Mutating a minibinder against a bacterial RhuM family protein

The target was a bacterial virulence RhuM family protein, possibly a single domain of it.

Target sequence: MENLIEIYQGNDGQTQIEVKFENETTWLTNSQLVELFKSSKANISEHIKNIFESEELDKVSTVRDFRTVQMEGKRAVERDRVHYNLDVIIAES

Starting binder: NNLSKRQRRSLRKVMRRYRRFIRRHKRAIKRLSKDGSKKSKRKIRKHKRKIEVLNKLYDYHEKQLQ

A model of the two together, with the target as the first chain:
Amino acid sequence: MENLIEIYQGNDGQTQIEVKFENETTWLTNSQLVELFKSSKANISEHIKNIFESEELDKVSTVRDFRTVQMEGKRAVERDRVHYNLDVIIAES
Amino acid sequence: NNLSKRQRRSLRKVMRRYRRFIRRHKRAIKRLSKDGSKKSKRKIRKHKRKIEVLNKLYDYHEKQLQ
Repeated sequence: MENLIEIYQGNDGQTQIEVKFENETTWLTNSQLVELFKSSKANISEHIKNIFESEELDKVSTVRDFRTVQMEGKRAVERDRVHYNLDVIIAES
Repeated sequence: NNLSKRQRRSLRKVMRRYRRFIRRHKRAIKRLSKDGSKKSKRKIRKHKRKIEVLNKLYDYHEKQLQ
């Protein structure tokens, strides 16, 4: 499957969210989930915790690491960041 | 828009899946709307937020296919 990088508009209309598209789904960090869902880090973390406490979920299909470029001051730094499968997050709660 | 045929098929599959999710959330909102409690209103807001996210993603994928 070919990898895509998708760019979504942030809540302020001027910030773009660069998300990973792989295996026919979108992968987002917790910060991207906060921005996309207009939520809080606490709410997102609680939701993710509740999902992982289900024994029916395959963690490999739900959580992955992707290399991400992050600005630290004026320098771009590459870091591995945990990403979550949007389908799992967006399913009916 | 230099997407391969395989990439286009993948985006269309995802877009169809998002429509299914949207329908499920809309049905949940309809059921919850019969109850005016604070708990039901909070759940409705969560479903509406998910629909907003799904619509955003659908629109971005649709734009990629044009």

Every structure and every effect on binding described here was computed, not measured.

The first design, L3F, left computed binding essentially unchanged. L3, in a loop of the binder, had only grazed target L4, and the larger phenylalanine found no lasting partner. The starting sequence remained the baseline.

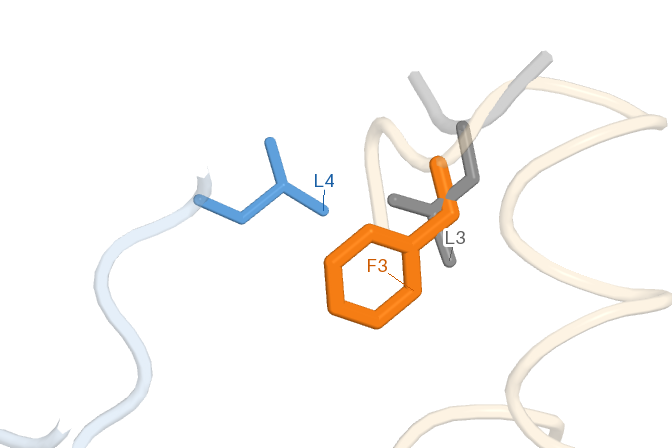
L3F beside target L4, with the old side chain in gray, the new one in orange and the target residue in blue. The close-ups each come from a single predicted structure, whose polar contacts are dashed; the text follows the consensus of the predictions, so the two can differ.

Q64F, near the end of the binder's second helix, was predicted to destabilize the complex severely and was dropped. The glutamine had made no consistent contact with the target, yet the mutant could not be placed reliably. The contacts did not explain so large a loss.

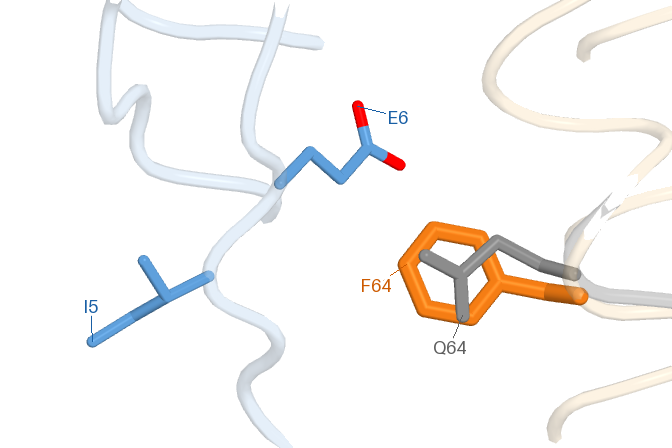
Q64F laid onto the earlier design's pose, near target I5 and E6.

With V14T/H61K, one mutation in each helix, computed binding went down. Binder V14 had rested against target F21 and E24, whereas the similarly sized but more polar threonine only brushed E24. Binder K61 formed a salt bridge to target E6, which the histidine had merely skimmed, and binder Y60 lost its packing on target I7. Poorer hydrophobic packing may have outweighed the new charge pair. Neither mutation was kept.

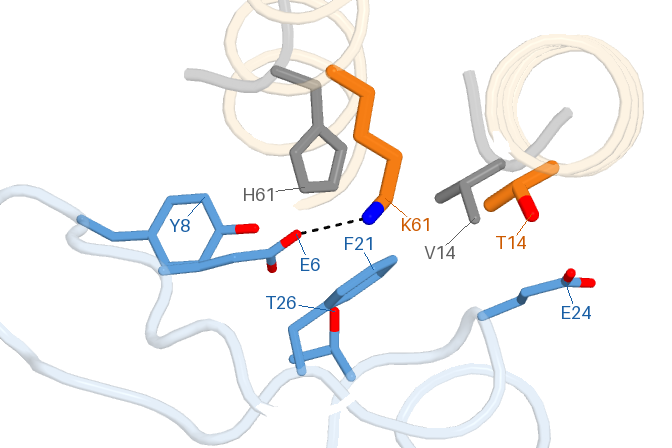
V14T/H61K with target E6, Y8, F21, E24 and T26.

K46W/Y60V, both in the second helix, was expected to enhance affinity and became the baseline. Binder K46 had lacked a regular partner, but the tryptophan lay against target F37 and H47, and binder K50 gained a hydrogen bond to the backbone of target I89. The valine, meanwhile, scarcely reached target I7 and Y8, where the tyrosine had packed. Covering aromatic target residues with a broad indole ring was a plausible source of the gain, although the two mutations were never separated.

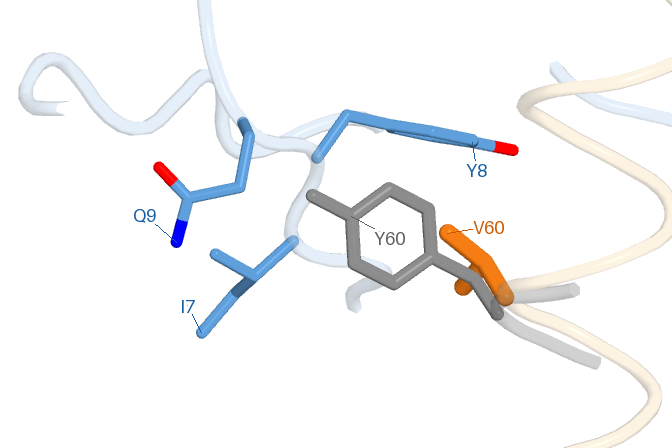
Y60V, from the K46W/Y60V design, with target I7, Y8 and Q9.

By the model, V14A/R49F was far less likely to bind, and it was discarded. In the baseline, binder V14 packed against target F21 and E24, while binder R49, in the second helix, lay on target F37 and hydrogen-bonded to the backbone of F37 and K38. The mutant had no trustworthy bound structure to inspect, but alanine offers less packing surface and a phenyl ring cannot donate those hydrogen bonds, so either change could have hurt.

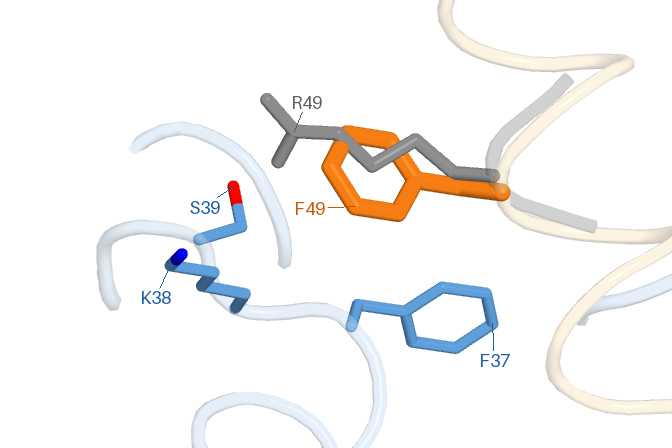
R49F, from the V14A/R49F design, with target F37, K38 and S39.

Computed binding fell sharply for F21L/L54F, and the baseline stood. The binder's F21, in the first helix, had spread across target D87, I90 and A91, and leucine retained only A91. From the second helix, F54 met target I90 just as L54 had, while binder K50 moved its backbone hydrogen bond from target I89 to I90. Exchanging the aromatic and aliphatic side chains probably spoiled the fit around I90, even though both positions stayed hydrophobic.

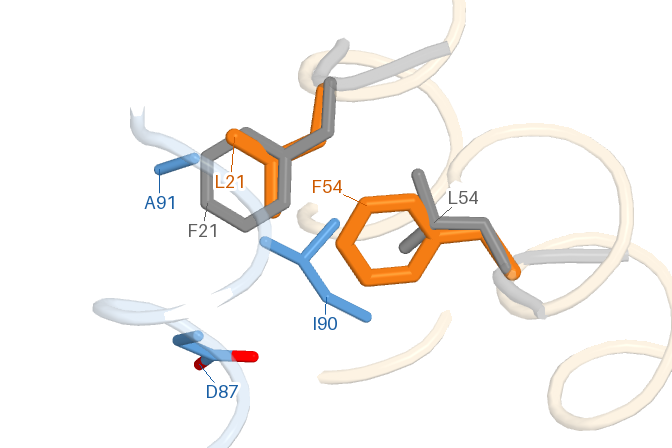
F21L/L54F with target D87, I90 and A91.

S10N/R17Q, in the first helix, was expected to reduce affinity greatly and was set aside. Binder S10 had only glanced off target E24, but R17 had hydrogen-bonded to the E24 backbone while packing against target D87 and forming a salt bridge with it. No convincing complex emerged for the mutant. Glutamine is shorter and uncharged, which made the loss of arginine from this acidic patch the likelier cause, though not a proven one.

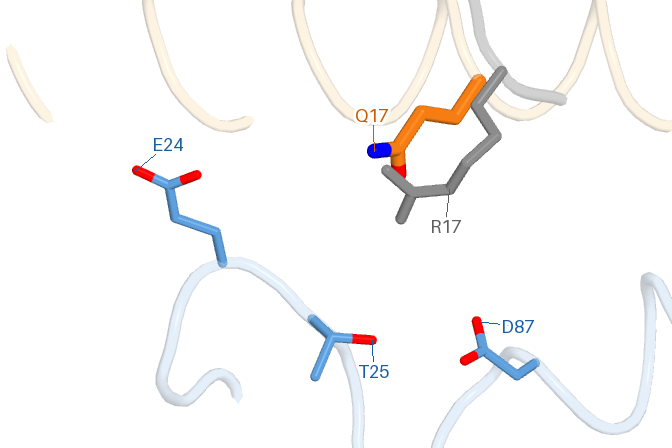
R17Q, from the S10N/R17Q design, with target E24, T25 and D87.

The next design, W46N/K50M in the second helix, was predicted to destabilize the complex strongly and was rejected. Binder W46 had covered target F37 and H47. Binder K50 had leaned on target I90 and hydrogen-bonded to target H47 and the backbone of I89 and E92. The mutant's placement was uncertain, presumably because asparagine lacks the aromatic face, methionine lacks the amino group, or both.

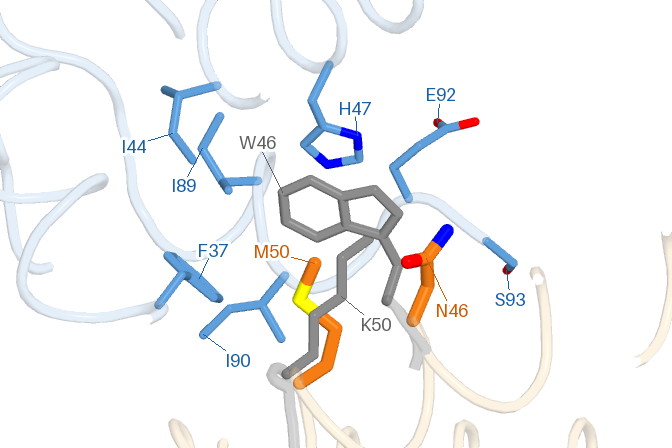
W46N/K50M with target residues including F37, H47, I89, I90 and E92.

R17S/R49W made binding much less likely in the model and went no further. It removed the binder arginine that spanned target E24 and D87, together with the one that held the backbone of target F37 and K38, and no well-defined binding mode remained. Serine was probably too short for the first role, and tryptophan may have been poorly shaped for the second.

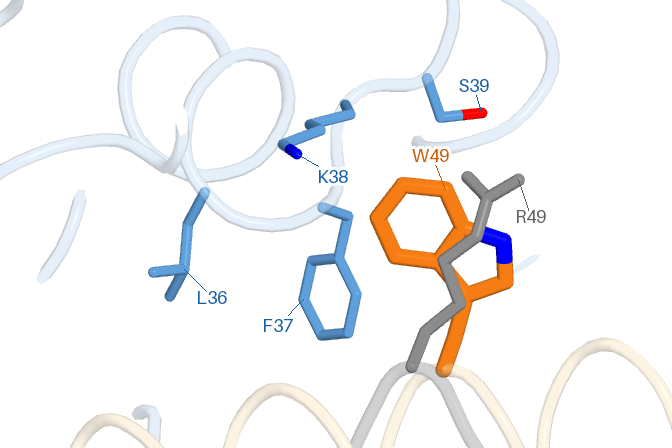
R49W, from the R17S/R49W design, with target L36, F37, K38 and S39.

Reversing a charge in the first helix with K26E made no real difference to predicted affinity. Neither side chain engaged the target in any sustained way, so the baseline kept its lysine.

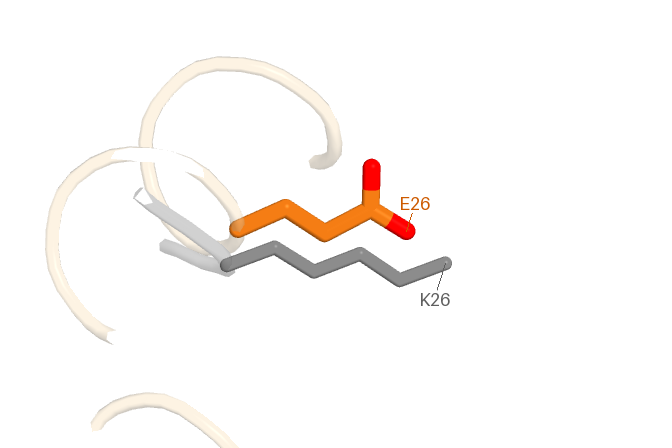
K26E, with no target residue near enough to be drawn.

For Y18H, also in the first helix, computed binding held about level. The tyrosine had sat loosely beside target T26, L86 and D87. Histidine hydrogen-bonded to D87 and binder L3 settled on target L4, but binder R17 stopped packing against D87. The gains and the loss may have cancelled, and the mutation was not adopted.

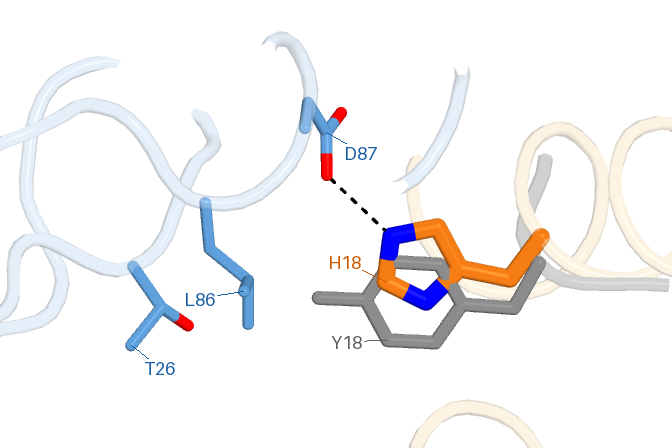
Y18H with target T26, L86 and D87.

K56R, in the second helix, was predicted neither to stabilize nor to destabilize the complex appreciably. Where lysine had hardly reached target Q9 and L36, arginine hydrogen-bonded to their backbones and packed against target Y8, and binder Q7 picked up a hydrogen bond to target E2. The arginine also sat close to target K38, and repulsion between like charges may have offset the new contacts. The baseline was unchanged.

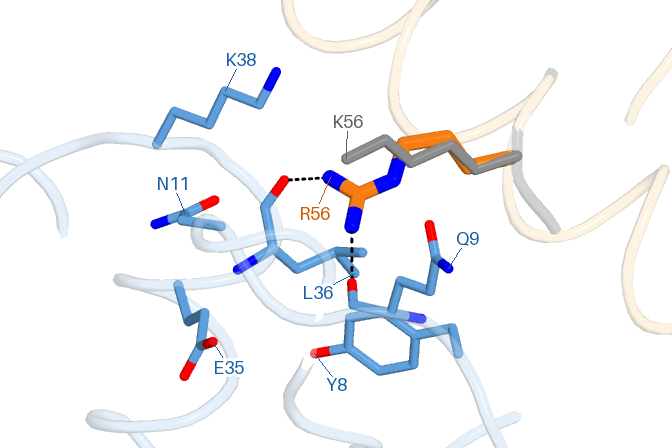
K56R with target residues including Y8, Q9, L36 and K38.

A large drop in computed binding came with V14E/H61N, which was not retained. Binder V14 had packed against target F21 and E24, and binder H61 against target E6, but neither replacement kept hold of the target. Although binder Y18 gained packing on target I90, binder K13 lost its salt bridge to target E24, and binder R17 its hydrogen bond to the E24 backbone. A carboxylate placed next to acidic E24 may have pushed this stretch of helix away.

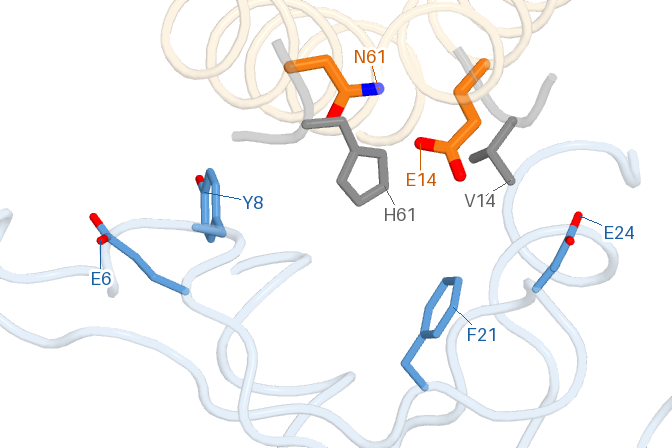
V14E/H61N with target E6, Y8, F21 and E24.

H61K on its own was expected to leave affinity much as it was. The lysine preserved the packing on target E6, added a salt bridge to it, and reached target F21 and T26, while binder R17 lost its packing on target D87. The extra contacts brought no net benefit, and the mutation was not carried forward. This pointed to V14T as the liability in V14T/H61K, with the caveat that the baseline had since changed.

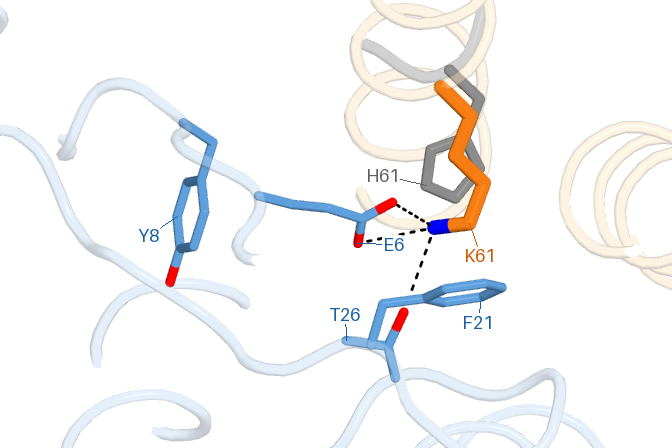
H61K with target E6, Y8, F21 and T26.

H47Y, in the binder's second helix, was predicted to stabilize the complex, and it joined K46W/Y60V in the baseline. Its own contacts did not explain this, since tyrosine, like histidine, only grazed target S93. The differences lay elsewhere: binder H25 packed against target I90, binder W46 hydrogen-bonded to target E92, and binder K50 switched from the backbone of target I89 to that of I90, while binder V53 came off I90. The effect may therefore have been indirect, through a small reseating of the helices.

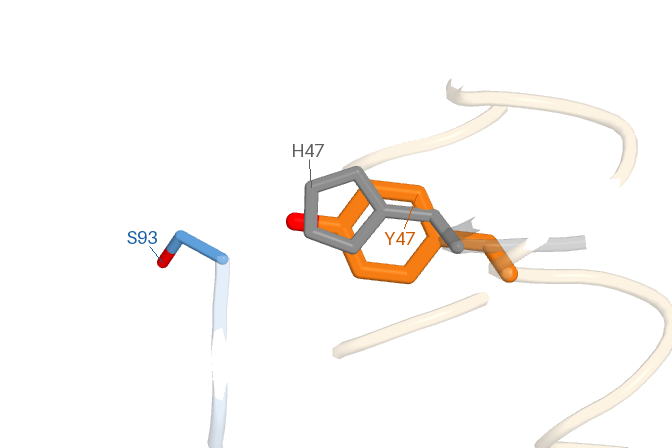
H47Y beside target S93.

Against this baseline, V14E/V53G was expected to reduce affinity substantially and was dropped. Here binder E14 did find partners, packing against target F21 and T25 and hydrogen-bonding to T25 and T26, but binder R17 again lost the backbone of target E24. In the second helix, glycine gave up most of the valine's hydrophobic contact with target L36, F37 and L86, and may also have loosened the helix. Binder F21 lost target A91, and binder H25 its hydrogen bond to target I90. Both mutations could have contributed.

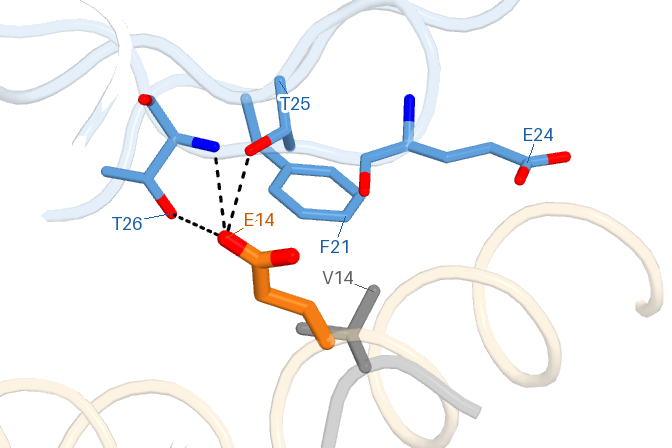
V14E, from the V14E/V53G design, with target F21, E24, T25 and T26.

With V14E/Q64F, computed binding went down steeply, so the baseline stayed. Binder E14 traded the valine's packing on target E24 for contact with target F21 and a hydrogen bond to T26. Binder F64 lay against target L4 and E6, where glutamine had only brushed target I5, and binder L57 lost target I7. As in every V14E design, binder R17 let go of the target E24 backbone, suggesting a shared cause. However, Q64F alone had been very damaging in the starting sequence, so the blame could not be assigned to glutamate alone.

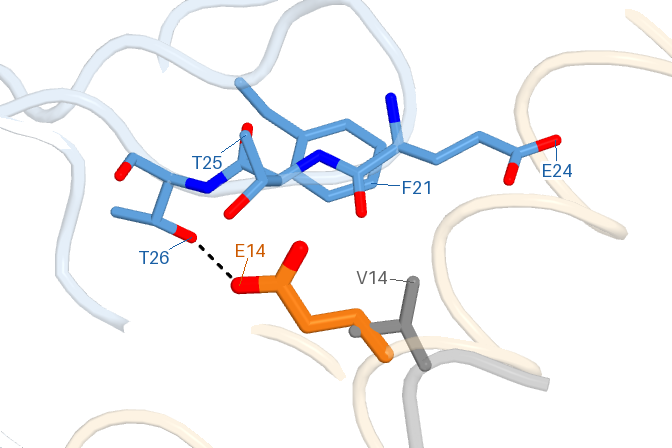
V14E, from the V14E/Q64F design, with target F21, E24, T25 and T26.

The best design overall was K46W/H47Y/Y60V, which by the model was far more likely to bind than the starting sequence and had a confidently predicted interface.

Final binder: NNLSKRQRRSLRKVMRRYRRFIRRHKRAIKRLSKDGSKKSKRKIRWYKRKIEVLNKLYDVHEKQLQ

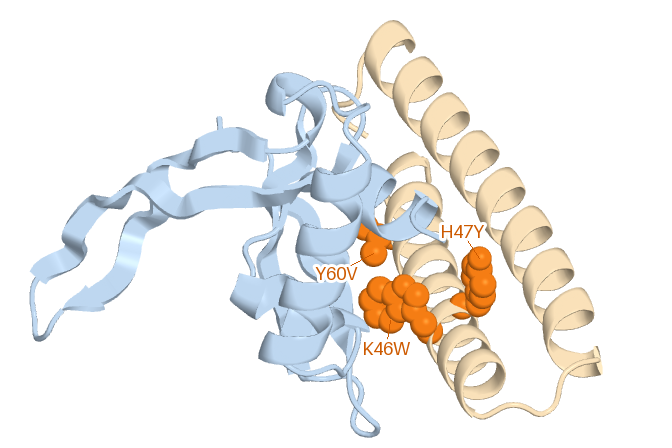
The whole final complex, with the target in pale blue, the binder in pale orange and the side chains changed by K46W/H47Y/Y60V as orange spheres.

The predictions favored a binder that covered the target's hydrophobic surface and secured its edges with long, basic side chains. Binder F21 and L54 met target I90, V53 covered target L36, F37 and L86, and L57 reached target I7 and L86. The favored additions were a large aromatic at binder position 46, against target F37 and H47, accompanied by valine at 60, and then tyrosine at 47. Around the target's acidic E24 and D87, the preferred arrangement was binder K13 and R17 with a compact, nonpolar valine at 14. Binder R49 and K50 supplied hydrogen bonds to the target backbone near F37 and I90.

The changes to avoid, mostly inferred from paired mutations, were polar or acidic residues at binder position 14, loss of the basic side chains at 17, 49 and 50, and smaller residues at 21, 46 and 53. Phenylalanine at 64 was disfavored even alone. Extra polar contacts from binder positions 18, 56 and 61 were tolerated but did not raise predicted affinity.